# Substitutions in a nanobody against a bacterial DUF4143 protein

The starting design is a 113-residue nanobody (VHH), modelled with all three CDR loops against a patch of strands and helix on a bacterial DUF4143 domain-containing protein. Every structure and binding outcome here is computed, not measured.

Target sequence: MSYYRTPAGVEIDFIIETAKRRPGSDPRVVAVEVKRAERWDRAWEKALLSLSASAGVKVERMIGVYCGTRAYRFGDVQVWPVADFVKALYGGDVF

Starting design: DVQLQASGGGSVQAGGSLRLSCVASQNLSYALAVGWYRQVPGSQRERVALIFADDPEYAGSVEGRFTISRDNAKNSIYLQMNNLKPEDSAVYYCRAEYILPYWGQGTQVTVSS

Predicted complex (target, then binder):
């Protein structure tokens, strides 16, 4: 089971909290940015990187999702075709 | 959630070979990436091998000696380790990245000279 929401003031489409226990530690999340484009634009990673630098949250993964066909790994940001992302959601038993 | 069971570790003399196996509880064909990491006590885990989008990558220290593979029909990830050296001794952990990363429990590899 998991729950997610877009953080205020940042255009990040999904936040998946990976651990929701114990007070005194920051929430740990996977941040996901979704774009309806067939080509990935590196500028779209800024929102993910900005959240990752923020106090009060531990961003474990940064994922871009788009309508193209190639996967990319740009430093700590991974970019995936939407079909692969959806399969990983089902296969990871996140919901 | 996703559980990974690692096996195949053991003791071997330098120059020997071992094959590590890791079985996933969920459909591995849906994983975005799979890999093997290793750790000696007191150090951080280091990535040894990764398959990202069907492309394998290796740490420089193992390139040419180790081969990562996966068999989606068996929900398994493998690491073939050839020409083993004492510095390869470590606990080896498999990792599968769906949206969340999942780790195996580790399997000890000990290479004696």
């Amino acid at each position: 089971m998991s729950y997610y929401r877009t953080p205020a003031g940042v255009e990040i489409d999904f936040i998946i909290e990976t651990a929701k226990r114990r007070p005194g530690s920051d929430p740990r999340v996977v941040a996901v940015e979704v774009k309806r484009a067939e080509r990935w634009d590196r500028a779209w990673e800024k929102a993910l990187l900005s959240l990752s630098a923020s106090a009060g949250v531990k961003v474990e993964r940064m994922i871009g999702v788009y309508c193209g066909t190639r996967a990319y790994r740009f430093g700590d940001v991974q970019v995936w075709p939407v079909a692969d992302f959806v399969k990983a959601l089902y296969g990871g038993d996140v919901f | 959630d996703v559980q990974l069971q690692a096996s195949g570790g053991g003791s071997v003399q330098a120059g020997g070979s071992l094959r590590l196996s890791c079985v996933a509880s969920q459909n591995l064909s849906y994983a975005l990436a799979v890999g093997w990491y290793r750790q000696v006590p007191g150090s951080q885990r280091e990535r040894v091998a990764l398959i990202f989008a069907d492309d394998p990558e290796y740490a420089g220290s193992v390139e040419g000696r180790f081969t990562i593979s996966r068999d989606n029909a068996k929900n398994s990830i493998y690491l073939q380790m050839n020409n083993l050296k004492p510095e390869d001794s470590a606990v080896y952990y498999c990792r599968a990245e769906y949206i969340l990363p999942y780790w195996g429990q580790g399997t000890q590899v000990t290479v004696s000279s």

Numbering runs sequentially along each chain, not by an antibody scheme. In CDR1, the binder's Y30 and L32 rest against the target's helical region around A88. In CDR2, its F52 covers the target's surface around Y72 and W80, and its E57 forms a salt bridge with target R73. In CDR3, its E97 pairs with target R61, while its Y98, I99 and L100 add backbone hydrogen bonds and nonpolar contact.

Each step changes the parent sequence, meaning the best design so far. Substitutions always refer to the binder.

## L32S+A53M

Relative to the parent sequence, would L32S+A53M be expected to raise or lower binding? Lower it greatly, most likely.

In the parent, L32 lies against target W80, D84 and A88, and A53 also meets W80. The variant cannot be placed reliably on the target. Serine gives up nonpolar surface and methionine may crowd the tryptophan, but their effects cannot be separated.

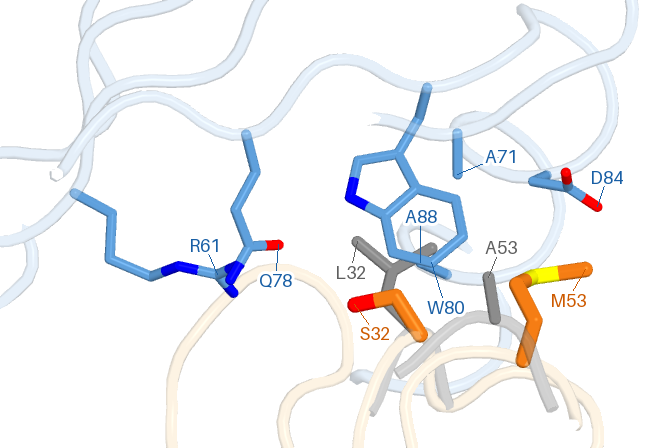
L32S+A53M laid onto the parent's pose near target W80, D84 and A88, with old side chains gray, new ones orange and target residues blue. In every panel, a dashed line is a polar contact in that particular model; a bond that most other predictions lack is treated as absent in the text.

## F52Y+L100Y

By the best estimate, does F52Y+L100Y strengthen, weaken or preserve binding? It weakens it sharply, by this estimate.

F52 spreads over target A71, Y72, R73, Q78 and W80, while L100 touches target T18. With both tyrosines, no dependable binding arrangement emerges. Burying a hydroxyl at 52 or fitting a ring at 100 could be costly.

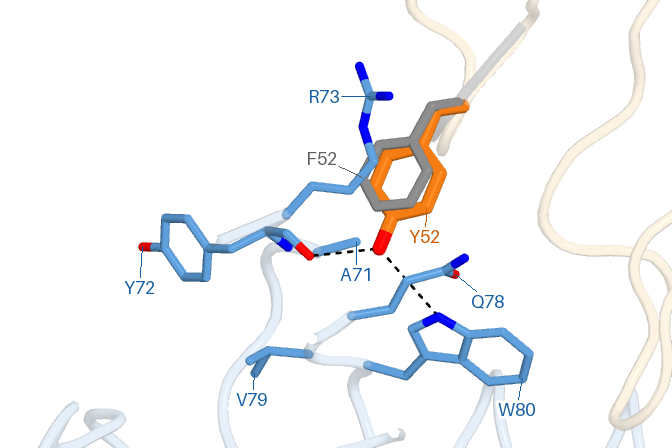
F52Y with target A71, Y72, R73, Q78 and W80.

## Y30S+E57K

Does predicted binding get worse or better with Y30S+E57K? Worse, most likely.

Y30 contacts target K87 and G91, whereas serine keeps only K87. Lysine at 57 gives up the salt bridge to target R73 and finds no lasting partner. Elsewhere, binder I99 loses target V30, and binder R95 comes near the similarly charged target R61. The lost bridge is a plausible cause, though it is not isolated.

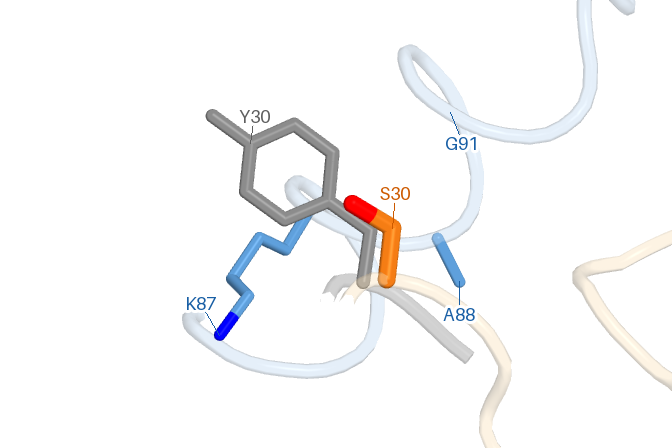
Y30S with target K87, A88 and G91.

## F52Y+Y98H

If F52Y+Y98H were made, would it lose grip on the target? Yes, its grip is predicted to loosen a great deal.

Besides altering the ring beside target W80, this replaces Y98, which lies along target A88, G91 and G92 and hydrogen-bonds through its backbone to target R61. The variant's position becomes uncertain. Both poor results with F52Y cast suspicion on it, but each includes another substitution.

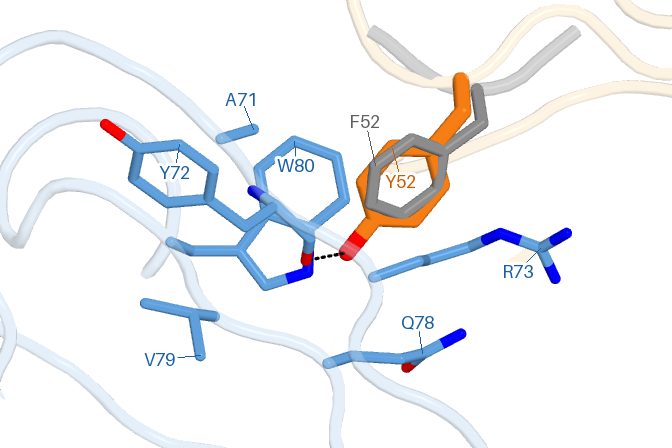
F52Y amid target A71, Y72, R73, Q78 and W80.

## Y102E

Does Y102E leave binding intact? No, it is predicted to impair binding.

Y102, in CDR3, only grazes target G92, and glutamate makes no stable contact. Binder L50 gains contact with target R73, but binder A53 and I99 lose target W80 and V30, respectively. An acid near target D93 may be unwelcome, or the tyrosine may support the loop's shape.

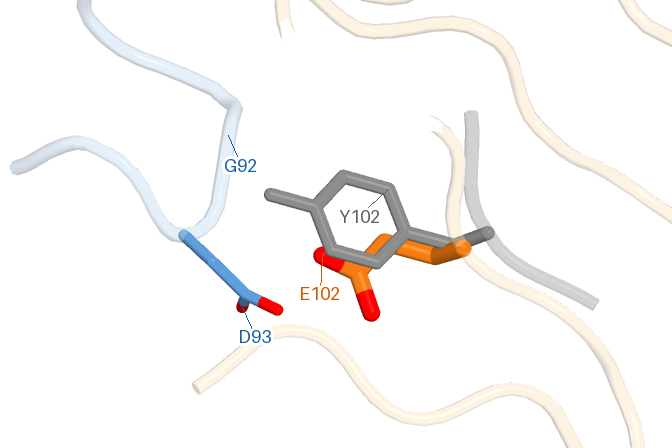
Y102E with target G92 and D93.

## E57R

Would ordering E57R give a better binder than the parent sequence? No, the prediction is a far worse binder.

Arginine replaces the acidic partner of target R73 with another positive charge, and the complex no longer has a convincing modelled form. Binder R47 is already near R73, so E57 probably offsets a crowding of positive charges. This fits the earlier result with lysine.

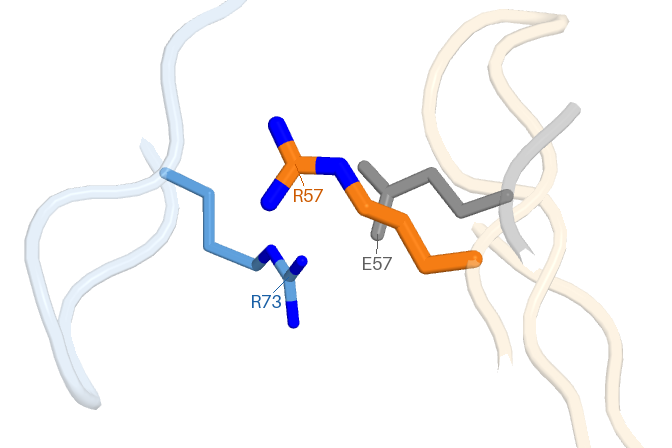
E57R with target R73.

## F52M+Y98I

Would F52M+Y98I be expected to raise or lower binding? Lower it substantially, most likely.

The parent's rings cover the target's patch around W80 and its helical surface at A88, G91 and G92. Their replacements remain nonpolar, yet the variant has no well-defined placement. Hydrophobicity alone appears insufficient at one or both sites.

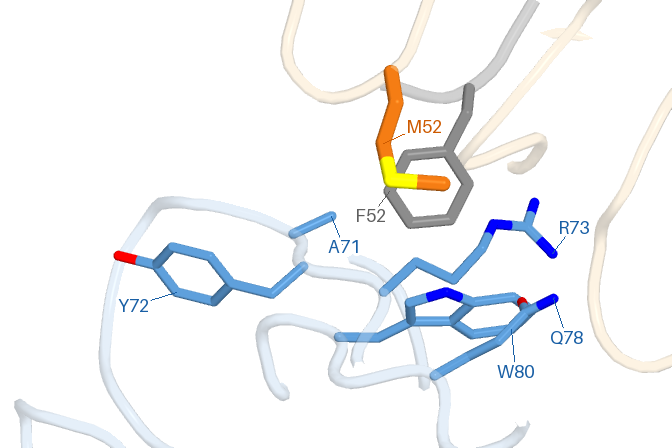
F52M with target A71, Y72, R73, Q78 and W80.

## Y98G+L100N

Is Y98G+L100N estimated to strengthen, weaken or preserve binding? Weaken it severely, by this estimate.

Glycine keeps the backbone bond to target R61 but loses the tyrosine's contacts with target A88, G91 and G92. Asparagine trades leucine's contact with target T18 for faint ones with I16, T18, V30 and F95. Binder I99 also loses target V30, while binder L50 gains target R73. The backbone bond apparently cannot compensate for the missing side-chain surface.

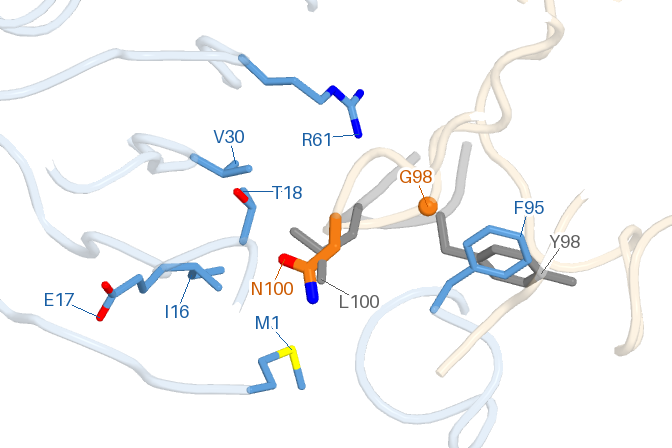
Y98G+L100N with target I16, T18, V30, R61 and F95.

## E57Y+Y98T

With E57Y+Y98T, is binding predicted to get worse or better? Worse, most likely.

Tyrosine at 57 leans against target R73 but cannot form a salt bridge. Threonine at 98 retains the backbone bond to target R61 without covering the helical surface. Again, binder L50 gains target R73 and binder I99 loses target V30. Either the lost charge or the lost ring could account for the decline.

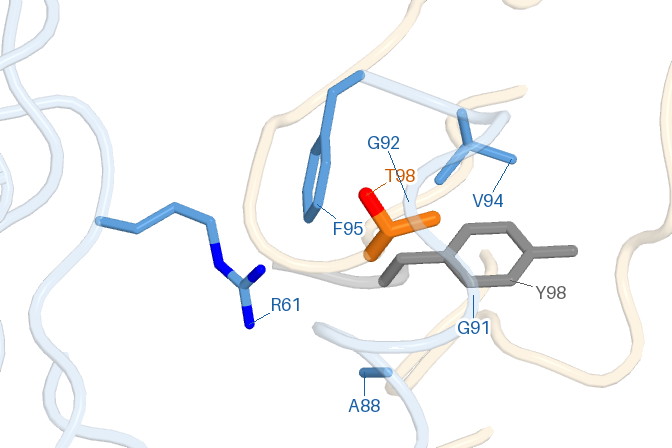
Y98T with target R61, A88, G91 and G92.

## L50F+I99V

Would the L50F+I99V variant lose grip on the target? No, its grip is predicted to tighten.

L50, in CDR2, only brushes target R73, whereas phenylalanine sits against it, and aromatic rings often pair well with arginine. Valine at 99 gives up target V30 but keeps F85, A88, L89 and the backbone bond to R61. Binder L100 gains target I16. This step cannot divide the credit, and both substitutions enter the parent sequence.

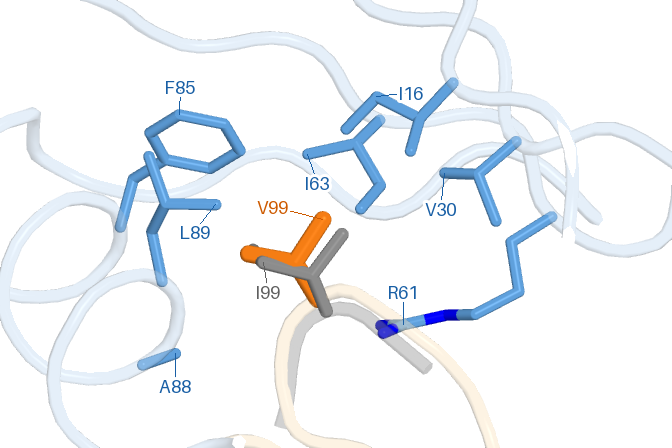
I99V with target V30, R61, F85, A88 and L89.

## F52V

Does F52V leave binding intact? No, it is predicted to impair binding severely.

With valine, the modelled complex becomes unreliable. A short branched side chain probably cannot span target A71, Y72, R73, Q78 and W80 as phenylalanine does. Here the loss belongs to position 52 alone. Together with the tyrosine and methionine variants, it suggests a preference for a flat, wholly nonpolar ring.

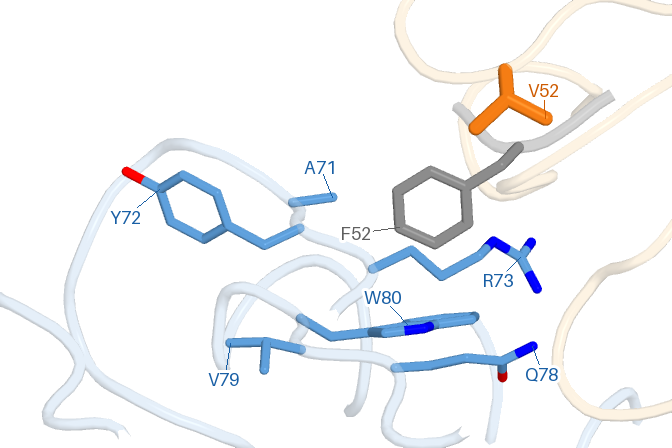
F52V with target A71, Y72, R73, Q78 and W80.

## V99I

Would ordering V99I give a better binder than the parent sequence? No, a worse one is predicted.

Isoleucine makes the same contacts as valine, with target R61, F85, A88 and L89, but binder L100 loses a contact with target V30. The extra carbon may displace its neighbor. Because F50 stays in place, this reversal shows that valine itself is favored in this setting.

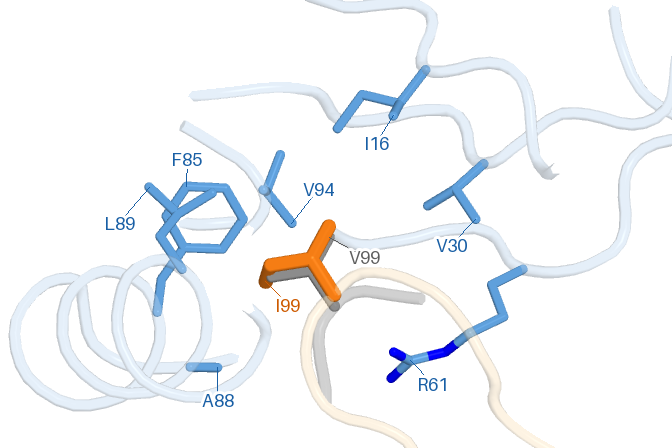
V99I with target V30, R61, F85, A88 and L89.

## L32A+F52V

Relative to the parent sequence, should L32A+F52V raise or lower binding? Lower it greatly, most likely.

Both substitutions shrink side chains that meet target W80, and L32 also reaches target D84 and A88. No trustworthy arrangement results. F52V alone already has this effect, so little can be learned about L32A.

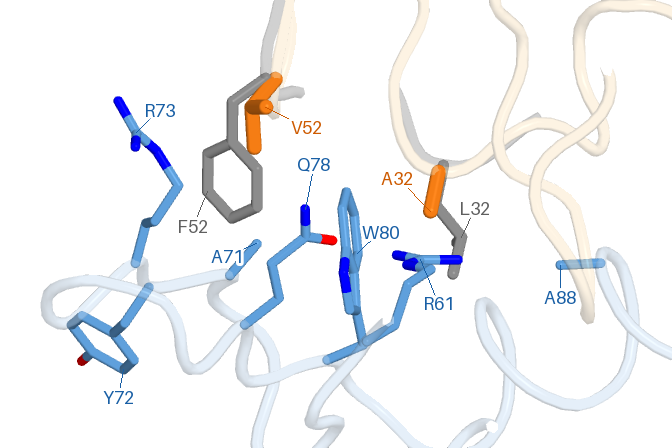
L32A+F52V laid onto the parent's pose near target Y72, R73, W80 and A88.

## Y30V

By the best estimate, does Y30V strengthen, weaken or preserve binding? It strengthens it, by this estimate.

Valine keeps the tyrosine's contacts with target K87 and G91 and adds A88. Binder Q26 also gains a hydrogen bond to the backbone of target F95. A compact nonpolar side chain may let CDR1 settle closer while offering surface that serine lacks. Y30V joins L50F+I99V in the parent sequence.

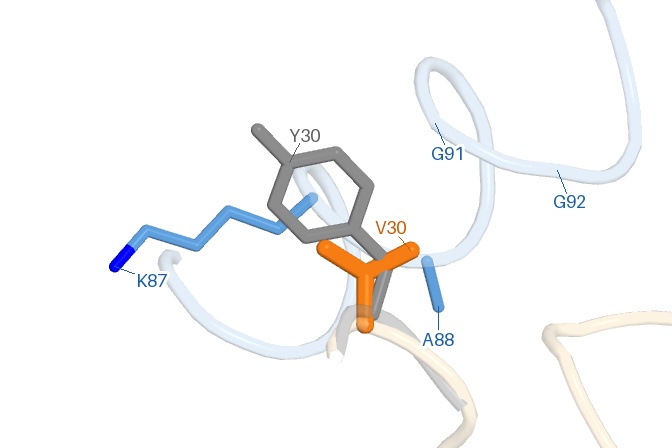
Y30V with target K87, A88, G91 and G92.

## A53F

Does predicted binding get worse or better with A53F? Much worse, most likely.

In this parent, A53 makes only light contact with target A71 and W80. Phenylalanine leaves the nanobody without a clear seat on the target. There is probably little room beside binder F52, which also fits the earlier variant containing A53M.

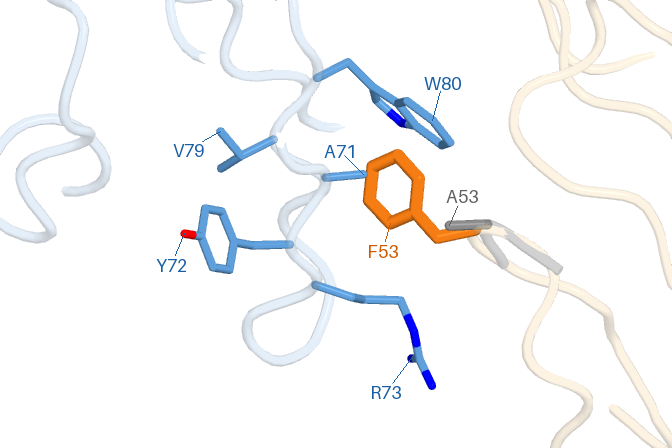
A53F laid onto the parent's pose near target A71 and W80.

## V30E+Y98H

If V30E+Y98H were made, would it lose grip? Yes, its grip is expected to loosen drastically.

Binder V30 rests on target K87, A88 and G91, and Y98 on target A88 and G92. Although glutamate could in principle pair with K87, the variant cannot be positioned with any certainty. More polar side chains may suit this surface poorly, but neither substitution is isolated.

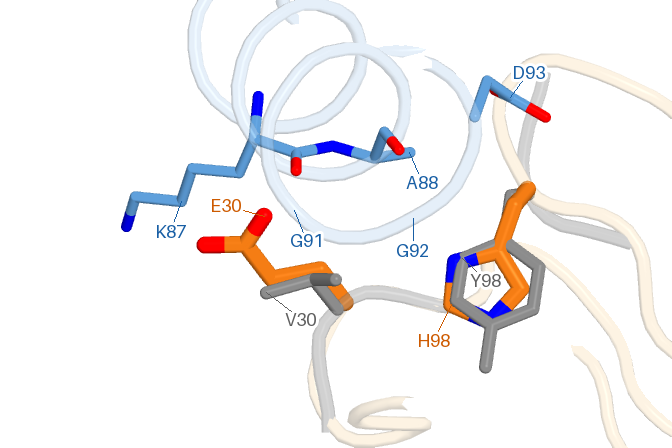
V30E+Y98H laid onto the parent's pose near target K87, A88, G91 and G92.

## L100N+Y102F

Does L100N+Y102F leave binding intact? No, the predicted impairment is large.

L100 now nestles against target I16, V30 and D93 and makes a backbone hydrogen bond to D93, to which Y102 also hydrogen-bonds. The variant yields no credible complex. Asparagine is polar where leucine meets nonpolar neighbors, and phenylalanine lacks the tyrosine's hydroxyl, so either could be responsible.

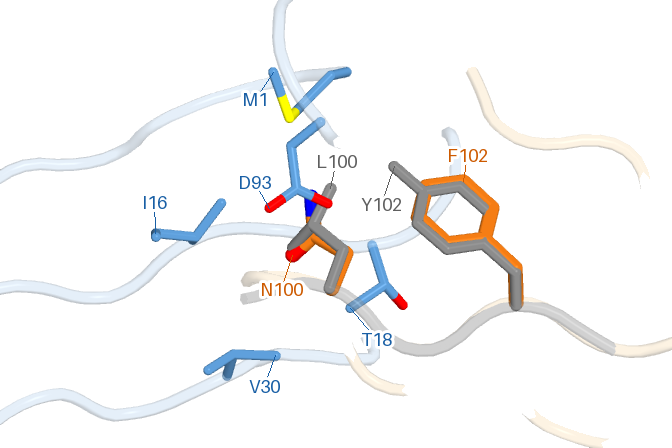
L100N+Y102F with target I16, T18, V30 and D93.

## E97Q+P101G

Would ordering E97Q+P101G give a better binder than the parent sequence? No, a far worse one is expected.

E97 forms a salt bridge with target R61 and a hydrogen bond with target Q78, while P101 lies against target E60 and R61. The variant's placement is unresolved. Glutamine removes the charge and glycine probably loosens CDR3, but their shares are unknown.

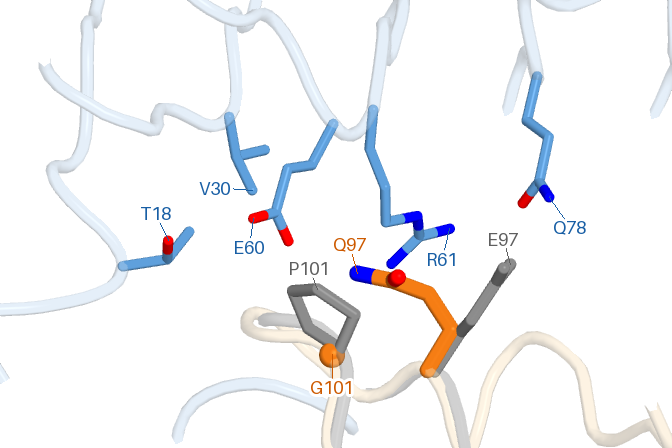
E97Q+P101G with target E60, R61 and Q78.

## The resulting design

The best design carries Y30V+L50F+I99V. It is predicted to bind better than the start, and its interface is modelled with confidence.

Final sequence: DVQLQASGGGSVQAGGSLRLSCVASQNLSVALAVGWYRQVPGSQRERVAFIFADDPEYAGSVEGRFTISRDNAKNSIYLQMNNLKPEDSAVYYCRAEYVLPYWGQGTQVTVSS

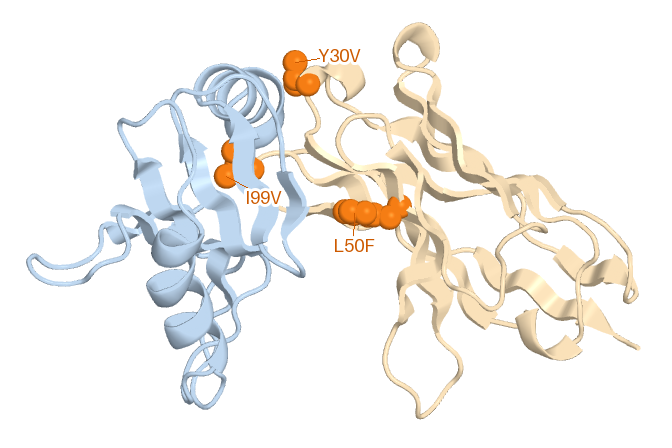
The final complex, with the target pale blue, the binder pale orange and side chains that differ from the start as orange spheres.

## What this target wants from a binder

Around target W80, the predictions favor phenylalanine at binder position 52 with a small neighbor at 53. Leucine at 32 links this patch to the helix, though it is never varied alone.

Opposite the target's arginines, they favor acids: binder E57 for R73 and, less certainly, E97 for R61. Binder F50 adds a ring against R73, with its separate contribution unresolved.

Along the target's helical surface, from F85 to G92, they favor compact valines at binder positions 30 and 99. The rest of CDR3 appears best left with Y98 against the helix, L100 beside target I16 and V30, and Y102 bonded to target D93, although the evidence for 98 and 100 comes from paired substitutions.

The predictions argue against shrinking 52, adding bulk at 53, putting a positive charge at 57 or an acid at 102, and trading the nonpolar contacts of CDR1 and CDR3 for small polar side chains.